Designing a minibinder against Escherichia coli YbcY

The target is the putative uncharacterized protein YbcY: MGVSNRLAWGCPTKEHLLPHFLEHLGNNHLDIGVGTGFYLTHVPESSLISLMDLNEASLNAASTRAGESKIKHKISHDVFEPYPAALHGQFDSISMSYLLHCLPGNISTKSCVIRNAAQALTDDGTLYGATILGDGVVHNSFGQKLMRIYNQKGIFSNTKDSEEGLTHILSEHFENVKTKVQGTVVMFSASGKK

The starting minibinder is: GVTAEQIEELLDEAIDPDEEQRRRLRRLFEDGDAVALEAFLASLSEASGSSEEVERRFIEIASLALDRFVEKQGEDAVIDIDQ

Predicted structure:
Amino acid sequence: MGVSNRLAWGCPTKEHLLPHFLEHLGNNHLDIGVGTGFYLTHVPESSLISLMDLNEASLNAASTRAGESKIKHKISHDVFEPYPAALHGQFDSISMSYLLHCLPGNISTKSCVIRNAAQALTDDGTLYGATILGDGVVHNSFGQKLMRIYNQKGIFSNTKDSEEGLTHILSEHFENVKTKVQGTVVMFSASGKK
Amino acid sequence: GVTAEQIEELLDEAIDPDEEQRRRLRRLFEDGDAVALEAFLASLSEASGSSEEVERRFIEIASLALDRFVEKQGEDAVIDIDQ
């Protein structure tokens, strides 16, 4: 559950990633790339959560871990495809925790994932998340090995992902973009959708 | 090859582990459970209030354990340990 965050990526979950997740969490939230649902166990009762992932088993596991009463929708959807119109303008926050580095292509080809998510935000909503970078950062010996193996196996596709590249694709769709690099992870938030 | 004794020695140099911590490290290393071993090291690093030097030692241990895992089971057996 993000155990490599401290030793491989230099971005401990408890000190950095969890506070980042909670800071930007709104009342009607969409979690994209649900993973194990770790962050969802920290969501207050007042927040309604929708989940999006291609993998139904992941959606079901995350829903169970978070508590079914918190979960409004479980959406099986490919983030590269436009969202159903019913989802447009619905969410006041959208998270992409550890999603982008797993998506095929390079950072520029991932711009459409940002565009599709932006369309689902309310006008005042925030898109935020974190991703492991391959460019513009220094990986330690353990992280270098995992980066090589995961990219060779196609689990990651992030050798060219940089803070600059991410800022660029976010700025194409949002007025206000903030990034912070901790270790080899960039944490980002974007608001003021265009 | 990397041995359990080498890993235990590195742990001893980094912190003063108790008997349970030492046994847990050896068991996880011998089982070849890279995910569980990395998680254990990360929790020790957090609990130690770790200095840069202690954390560097734990990174070295994790890197060596991954080498042994890959040597014995191949790169295809490595899964995304952050899932």

All structures and binding outcomes here are computed predictions, not experimental measurements.

Round 1. The binder replacements E46Q in helix 3 and E55Y and I59H in helix 4 are predicted to impair binding severely. Y55 and H59 make new hydrogen bonds to the target backbone, but neutral tyrosine cannot keep E55's salt bridge to target R6. That lost charge pair may be part of the cost. The starting design remains the current lead, on which each round builds until one improves on it.

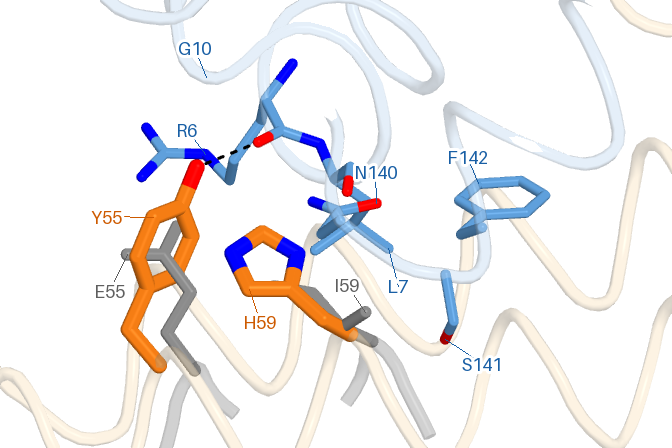
I59H and E55Y are shown near target R6, L7 and N140, with old side chains gray, new ones orange and target residues blue. Throughout, dashed lines are the polar contacts of just the one model drawn; the discussion ignores those that don't recur across predictions.

Round 2. Together, E46D, S63N and D82N are predicted to impair binding. D46 gains a salt bridge to target R6, and N63 in helix 4 hydrogen-bonds to target S141 and K145. In the binder's tail loop, however, N82 loses aspartate's hydrogen bonds to the backbone of target V3 and S4. A carboxylate suits backbone NH groups, so this loss may outweigh the gains.

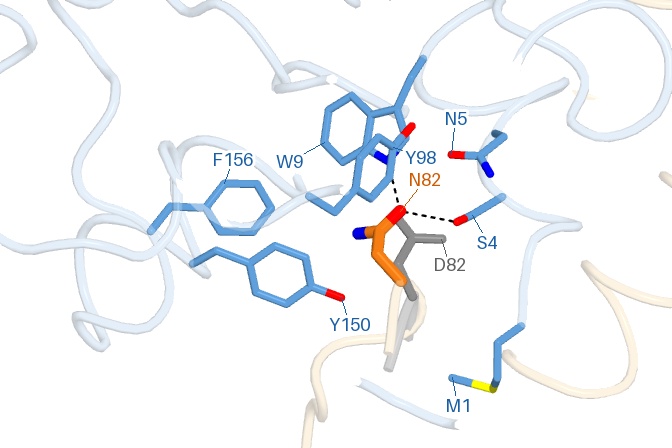
D82N is shown with target S4, W9 and Y98.

Round 3. With L41M, E55Y and D82T, the prediction is impaired binding. M41 in helix 3 makes no lasting target contact, Y55 again gives up the salt bridge to target R6, and T82 leaves target V3 and S4 for Y98 and I132. Removing either acidic anchor could be responsible.

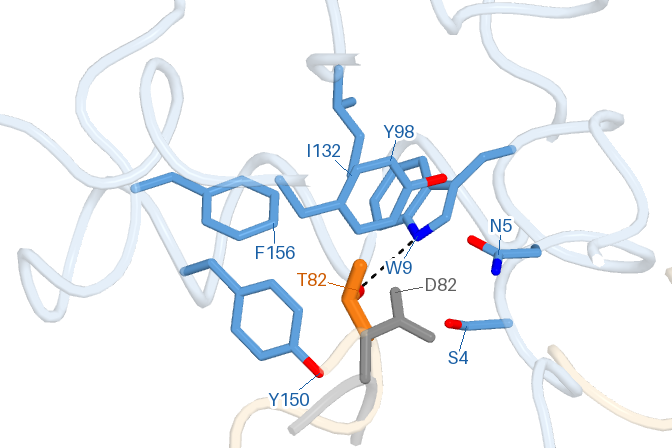
D82T appears among target W9, Y98 and I132.

Round 4. I7L, E38K and A47Q are predicted to impair binding. Of these binder positions, only 38 in helix 3 meets the target. Glutamate there lies against target V3, S4, L7 and F142, whereas lysine retains only V3. The binder also shifts and loses its E55 salt bridge, suggesting that lysine fits this largely nonpolar patch poorly.

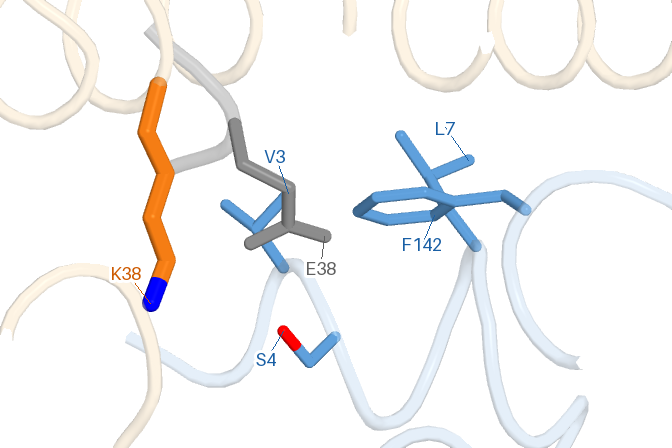
E38K is shown beside target V3, S4, L7 and F142.

Round 5. Pairing E46R with D80N is predicted to impair binding. N80 in the tail still rests against target I155, but R46 loses contact with target R6. Repulsion between the two arginines is a plausible cause.

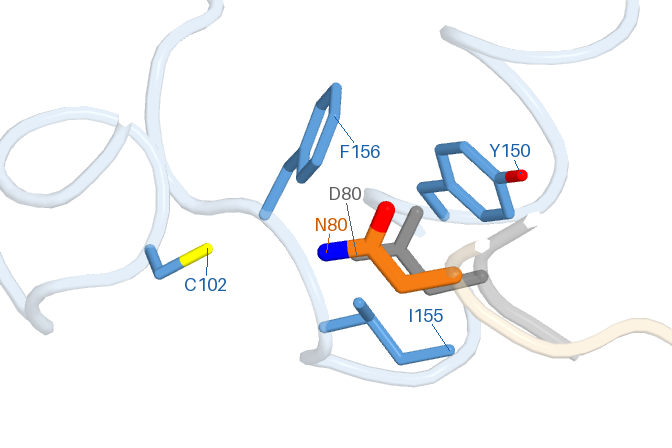
D80N is drawn with target Y150 and I155.

Round 6. E46Q, D80Y and I81W leave predicted binding about the same. Q46 and Y80 let go of target R6 and I155 respectively, while W81 in the tail trades target S4 and Y150 for F142 and L146. The new hydrophobic contact may offset the losses. None of the replacements is kept.

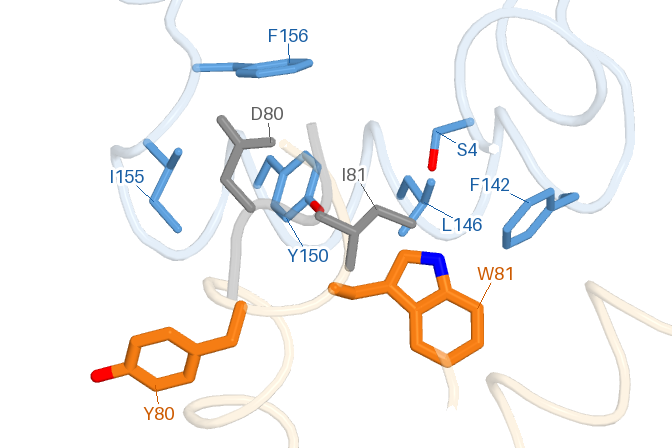
I81W and D80Y appear with target F142, L146, Y150 and I155.

Round 7. The combination of S45M, E46A and I79L is predicted to impair binding. M45 in helix 3 settles against target R6 and L7, and L79 in helix 5 exchanges a backbone hydrogen bond to target Y150 for contact with Y150 and I155. Meanwhile A46 loses target R6, and binder E38 loses much of its hold. Bulky methionine may be disturbing how helix 3 sits.

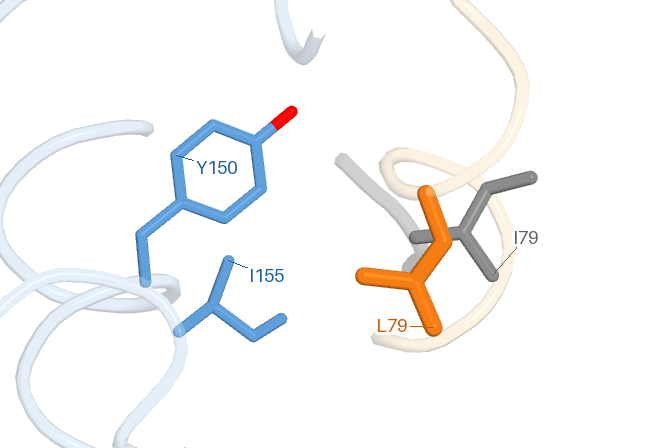
I79L is shown beside target Y150 and I155.

Round 8. E46N, I59L and E75L are predicted to impair binding greatly. No reliable bound arrangement emerges, so there are no new contacts to explain this. In the current lead, I59 meets target L7 and N140, and E75 in helix 5 forms a salt bridge with target R148 that leucine cannot make.

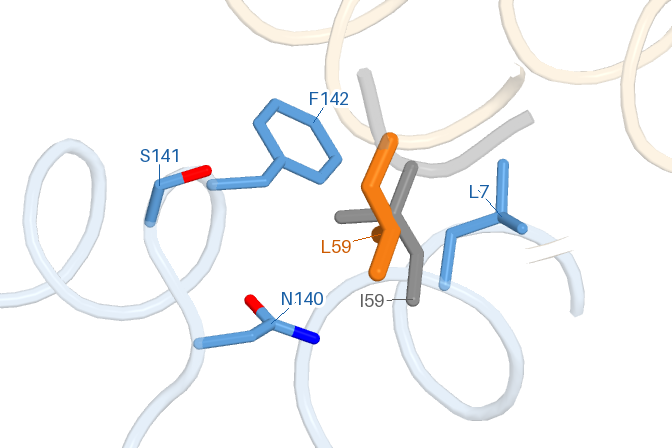
I59L is drawn with target L7, N140 and F142.

Round 9. E38K with A62M is predicted to impair binding, though with some doubt. K38 only grazes target V3 and S4, while M62 in helix 4 touches target F142 as alanine already does. The binder's I79 and D80 also lose contacts, so the added bulk appears to buy little.

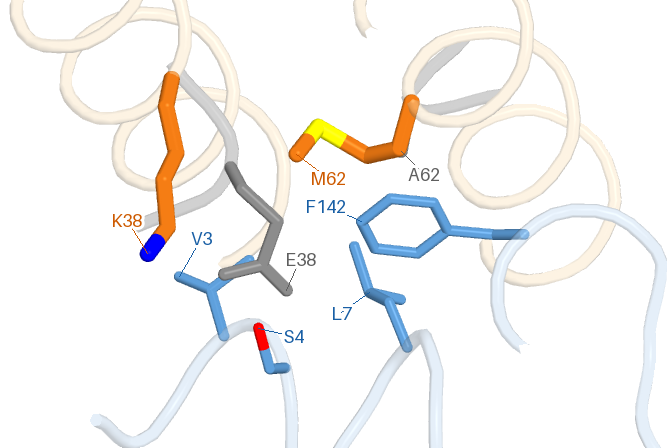
E38K and A62M are shown near target V3, S4 and F142.

Round 10. Predicted binding is essentially unchanged by F58W, I81L and D82F. W58 in helix 4 keeps the contact with target L7, and L81 keeps a backbone hydrogen bond to target Y150. F82 gives up the carboxylate's hydrogen bonds but reaches target F142 and L146, perhaps an even exchange of polar for hydrophobic contact. The current lead stands.

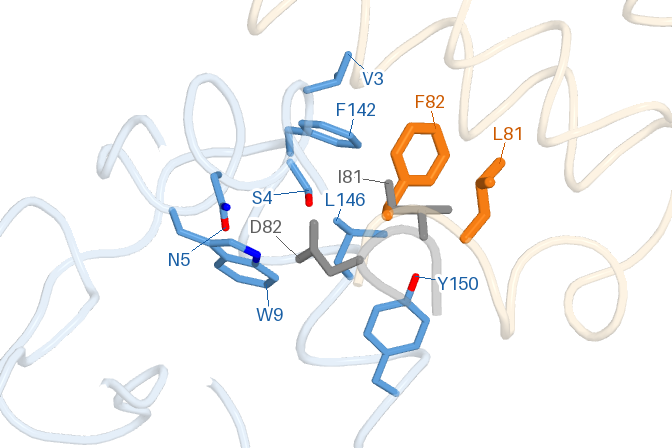
D82F and I81L appear among target S4, F142, L146 and Y150.

Round 11. E46Y, D80L and D82A are predicted to impair binding. Y46 merely brushes target R6, L80 leaves target I155, and A82 moves from target V3, S4 and W9 to Y150. Binder E55 also loses its salt bridge. Unlike phenylalanine, alanine may offer too little surface to repay the loss of D82's hydrogen bonds.

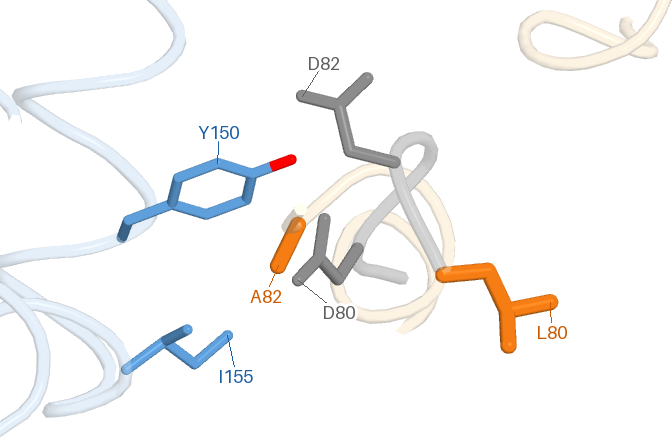
D82A and D80L are shown near target Y150 and I155, with the old binder laid onto the new pose.

Round 12. S45Q, F58Y and S63N are predicted to impair binding sharply. Q45 gains contact with target R6, but Y58 nearly loses target L7, and N63 lacks serine's backbone hydrogen bond to target K145. Both rounds containing S63N fare poorly, which hints that this site prefers a small residue, although neither isolates it.

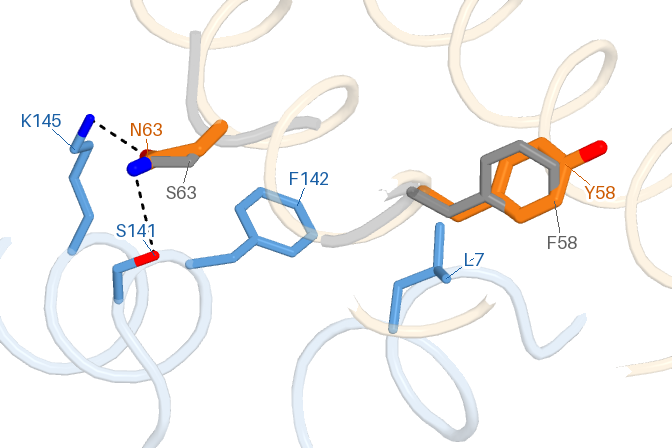
S63N and F58Y are drawn with target L7, S141, F142 and K145.

Round 13. For E38N, A39Y and A62Y, the prediction is impaired binding. Y62 spreads over target V3, L7 and F142, while N38 and Y39 in helix 3 largely withdraw. The distant salt bridge from binder E75 to target R148 also disappears, so the larger ring at 62 may be accommodated by moving the whole binder.

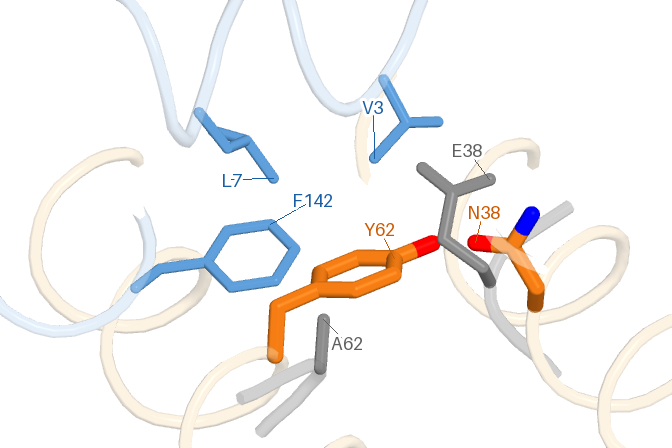
E38N and A62Y appear with target V3, L7 and F142, with the old binder superimposed on the new pose.

Round 14. E38H and S43A, both in helix 3, are predicted to improve binding. A43 stays clear of the target, and H38 touches only target F142, so more contact is not the explanation. An aromatic ring may suit that phenylalanine better than a carboxylate does, and alanine may steady the helix. Binder I79 also gains contact with target K153 and I155. Both replacements enter the current lead.

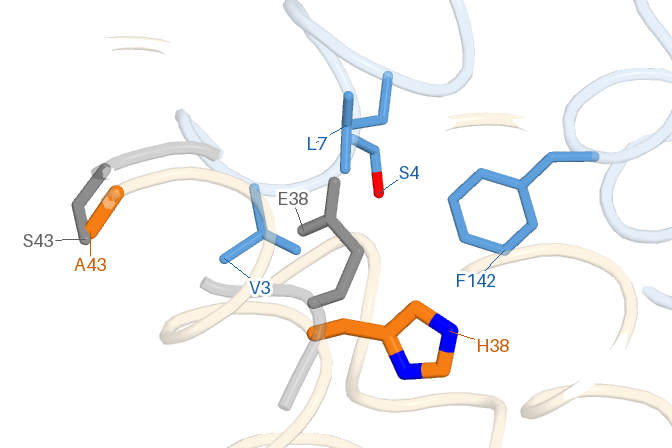
E38H and S43A are shown with target V3, S4, L7 and F142.

Round 15. H38F, S45A and S51D are predicted to improve binding further. F38 lies against both target V3 and F142, while A45 remains peripheral and D51, in a loop, makes no lasting contact. Binder I81 also reaches target F142 and L146. A fuller hydrophobic cluster is the likeliest explanation, though F38 is not tested alone. All three are carried forward.

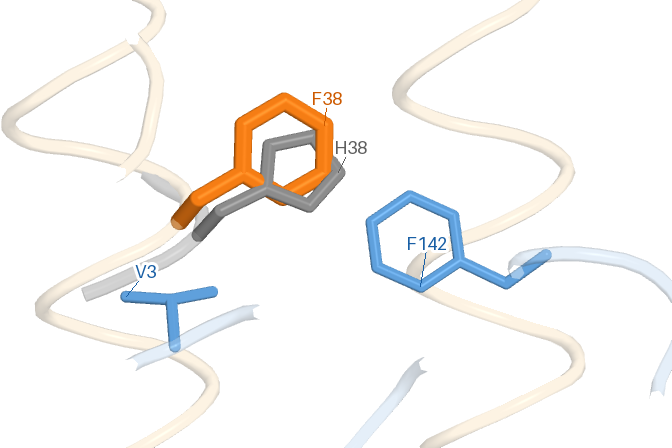
H38F is shown beside target V3 and F142.

Round 16. F38L, I79F and D82V are predicted to impair binding. L38 retains target V3 and F142, but F79 only skims target I155, where isoleucine fits against Y150, K153 and I155. V82 loses the hydrogen bonds to target V3 and S4. The contacts point mainly to the binder's C-terminal end, though losing the ring at 38 could also matter.

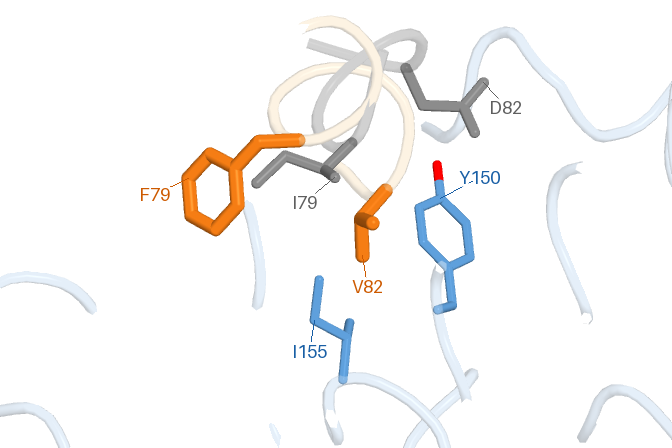
D82V and I79F are drawn near target Y150 and I155, with the old binder overlaid on the new pose.

Round 17. I7L, K72R and I79L are predicted to improve binding slightly. Binder L7 in helix 1 and R72 in helix 4 do not engage the target, and L79 keeps isoleucine's partners. Small adjustments elsewhere may help, including a salt bridge from binder E46 to target R6. All three join the current lead, although I7L and I79L appear in earlier unfavorable combinations: a group's outcome need not apply to each member.

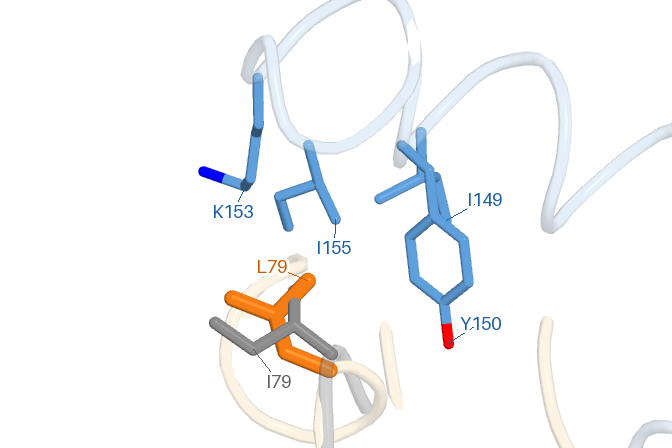
I79L appears among target I149, Y150, K153 and I155.

Round 18. E46A, S50D and R68E make little difference to predicted binding. D50 in a loop and E68 in helix 4 lie outside the interface. A46 still touches target R6, losing both the salt bridge to it and the like-charge approach to target E15. These effects may cancel, and the current lead is retained.

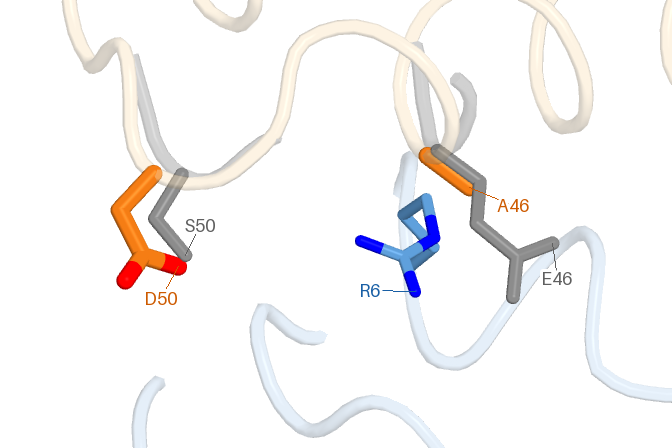
E46A and S50D are shown with target R6.

Round 19. With A45S, A47R and I59V, predicted binding stays about level. S45 and R47 in helix 3 have little or no target contact. V59, branched like isoleucine but shorter, still meets target L7 and N140, which may explain the tolerance. These replacements are not adopted.

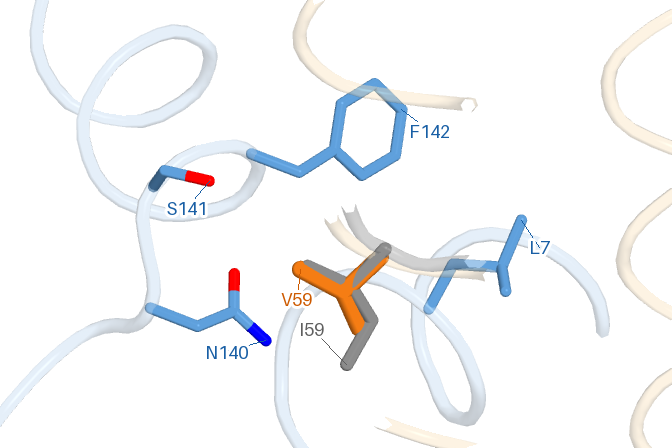
I59V is drawn with target L7, N140 and F142.

The best design overall comes from round 17 and is predicted to bind far better than the start. It carries I7L, E38F, S43A, S45A, S51D, K72R and I79L.

Its sequence is: GVTAEQLEELLDEAIDPDEEQRRRLRRLFEDGDAVALFAFLAALAEASGSDEEVERRFIEIASLALDRFVERQGEDAVLDIDQ

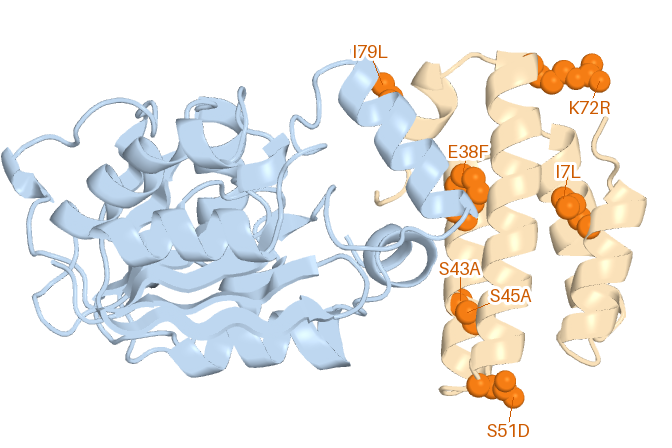
The final complex shows the target in pale blue and the binder in pale orange, with side chains that differ from the start as orange spheres.

The predictions favor a binder that covers target V3, L7, F142 and L146 with nonpolar side chains: an aromatic residue at 38, preferably phenylalanine, supported by A42, isoleucine or valine at 59, a small A62, L66 and I81. Leucine or isoleucine at binder position 79 suits a second patch at target Y150, K153 and I155.

Around these patches, the predictions favor polar partners. Binder S63 and D67 engage target K145, binder E75 and D76 meet the positive charges of target R148 and K153, and binder D82 hydrogen-bonds to the target's N-terminal backbone. Binder E46 pairs with target R6 but appears dispensable.

Because every round combines replacements, the cautions are inferences. The predictions argue against lysine or asparagine at binder position 38, tyrosine at 55 or 58, histidine or leucine at 59, larger residues at 62 or 63, leucine at 75 and phenylalanine at 79. They also discourage giving up D82 unless a large hydrophobic side chain makes up for its hydrogen bonds.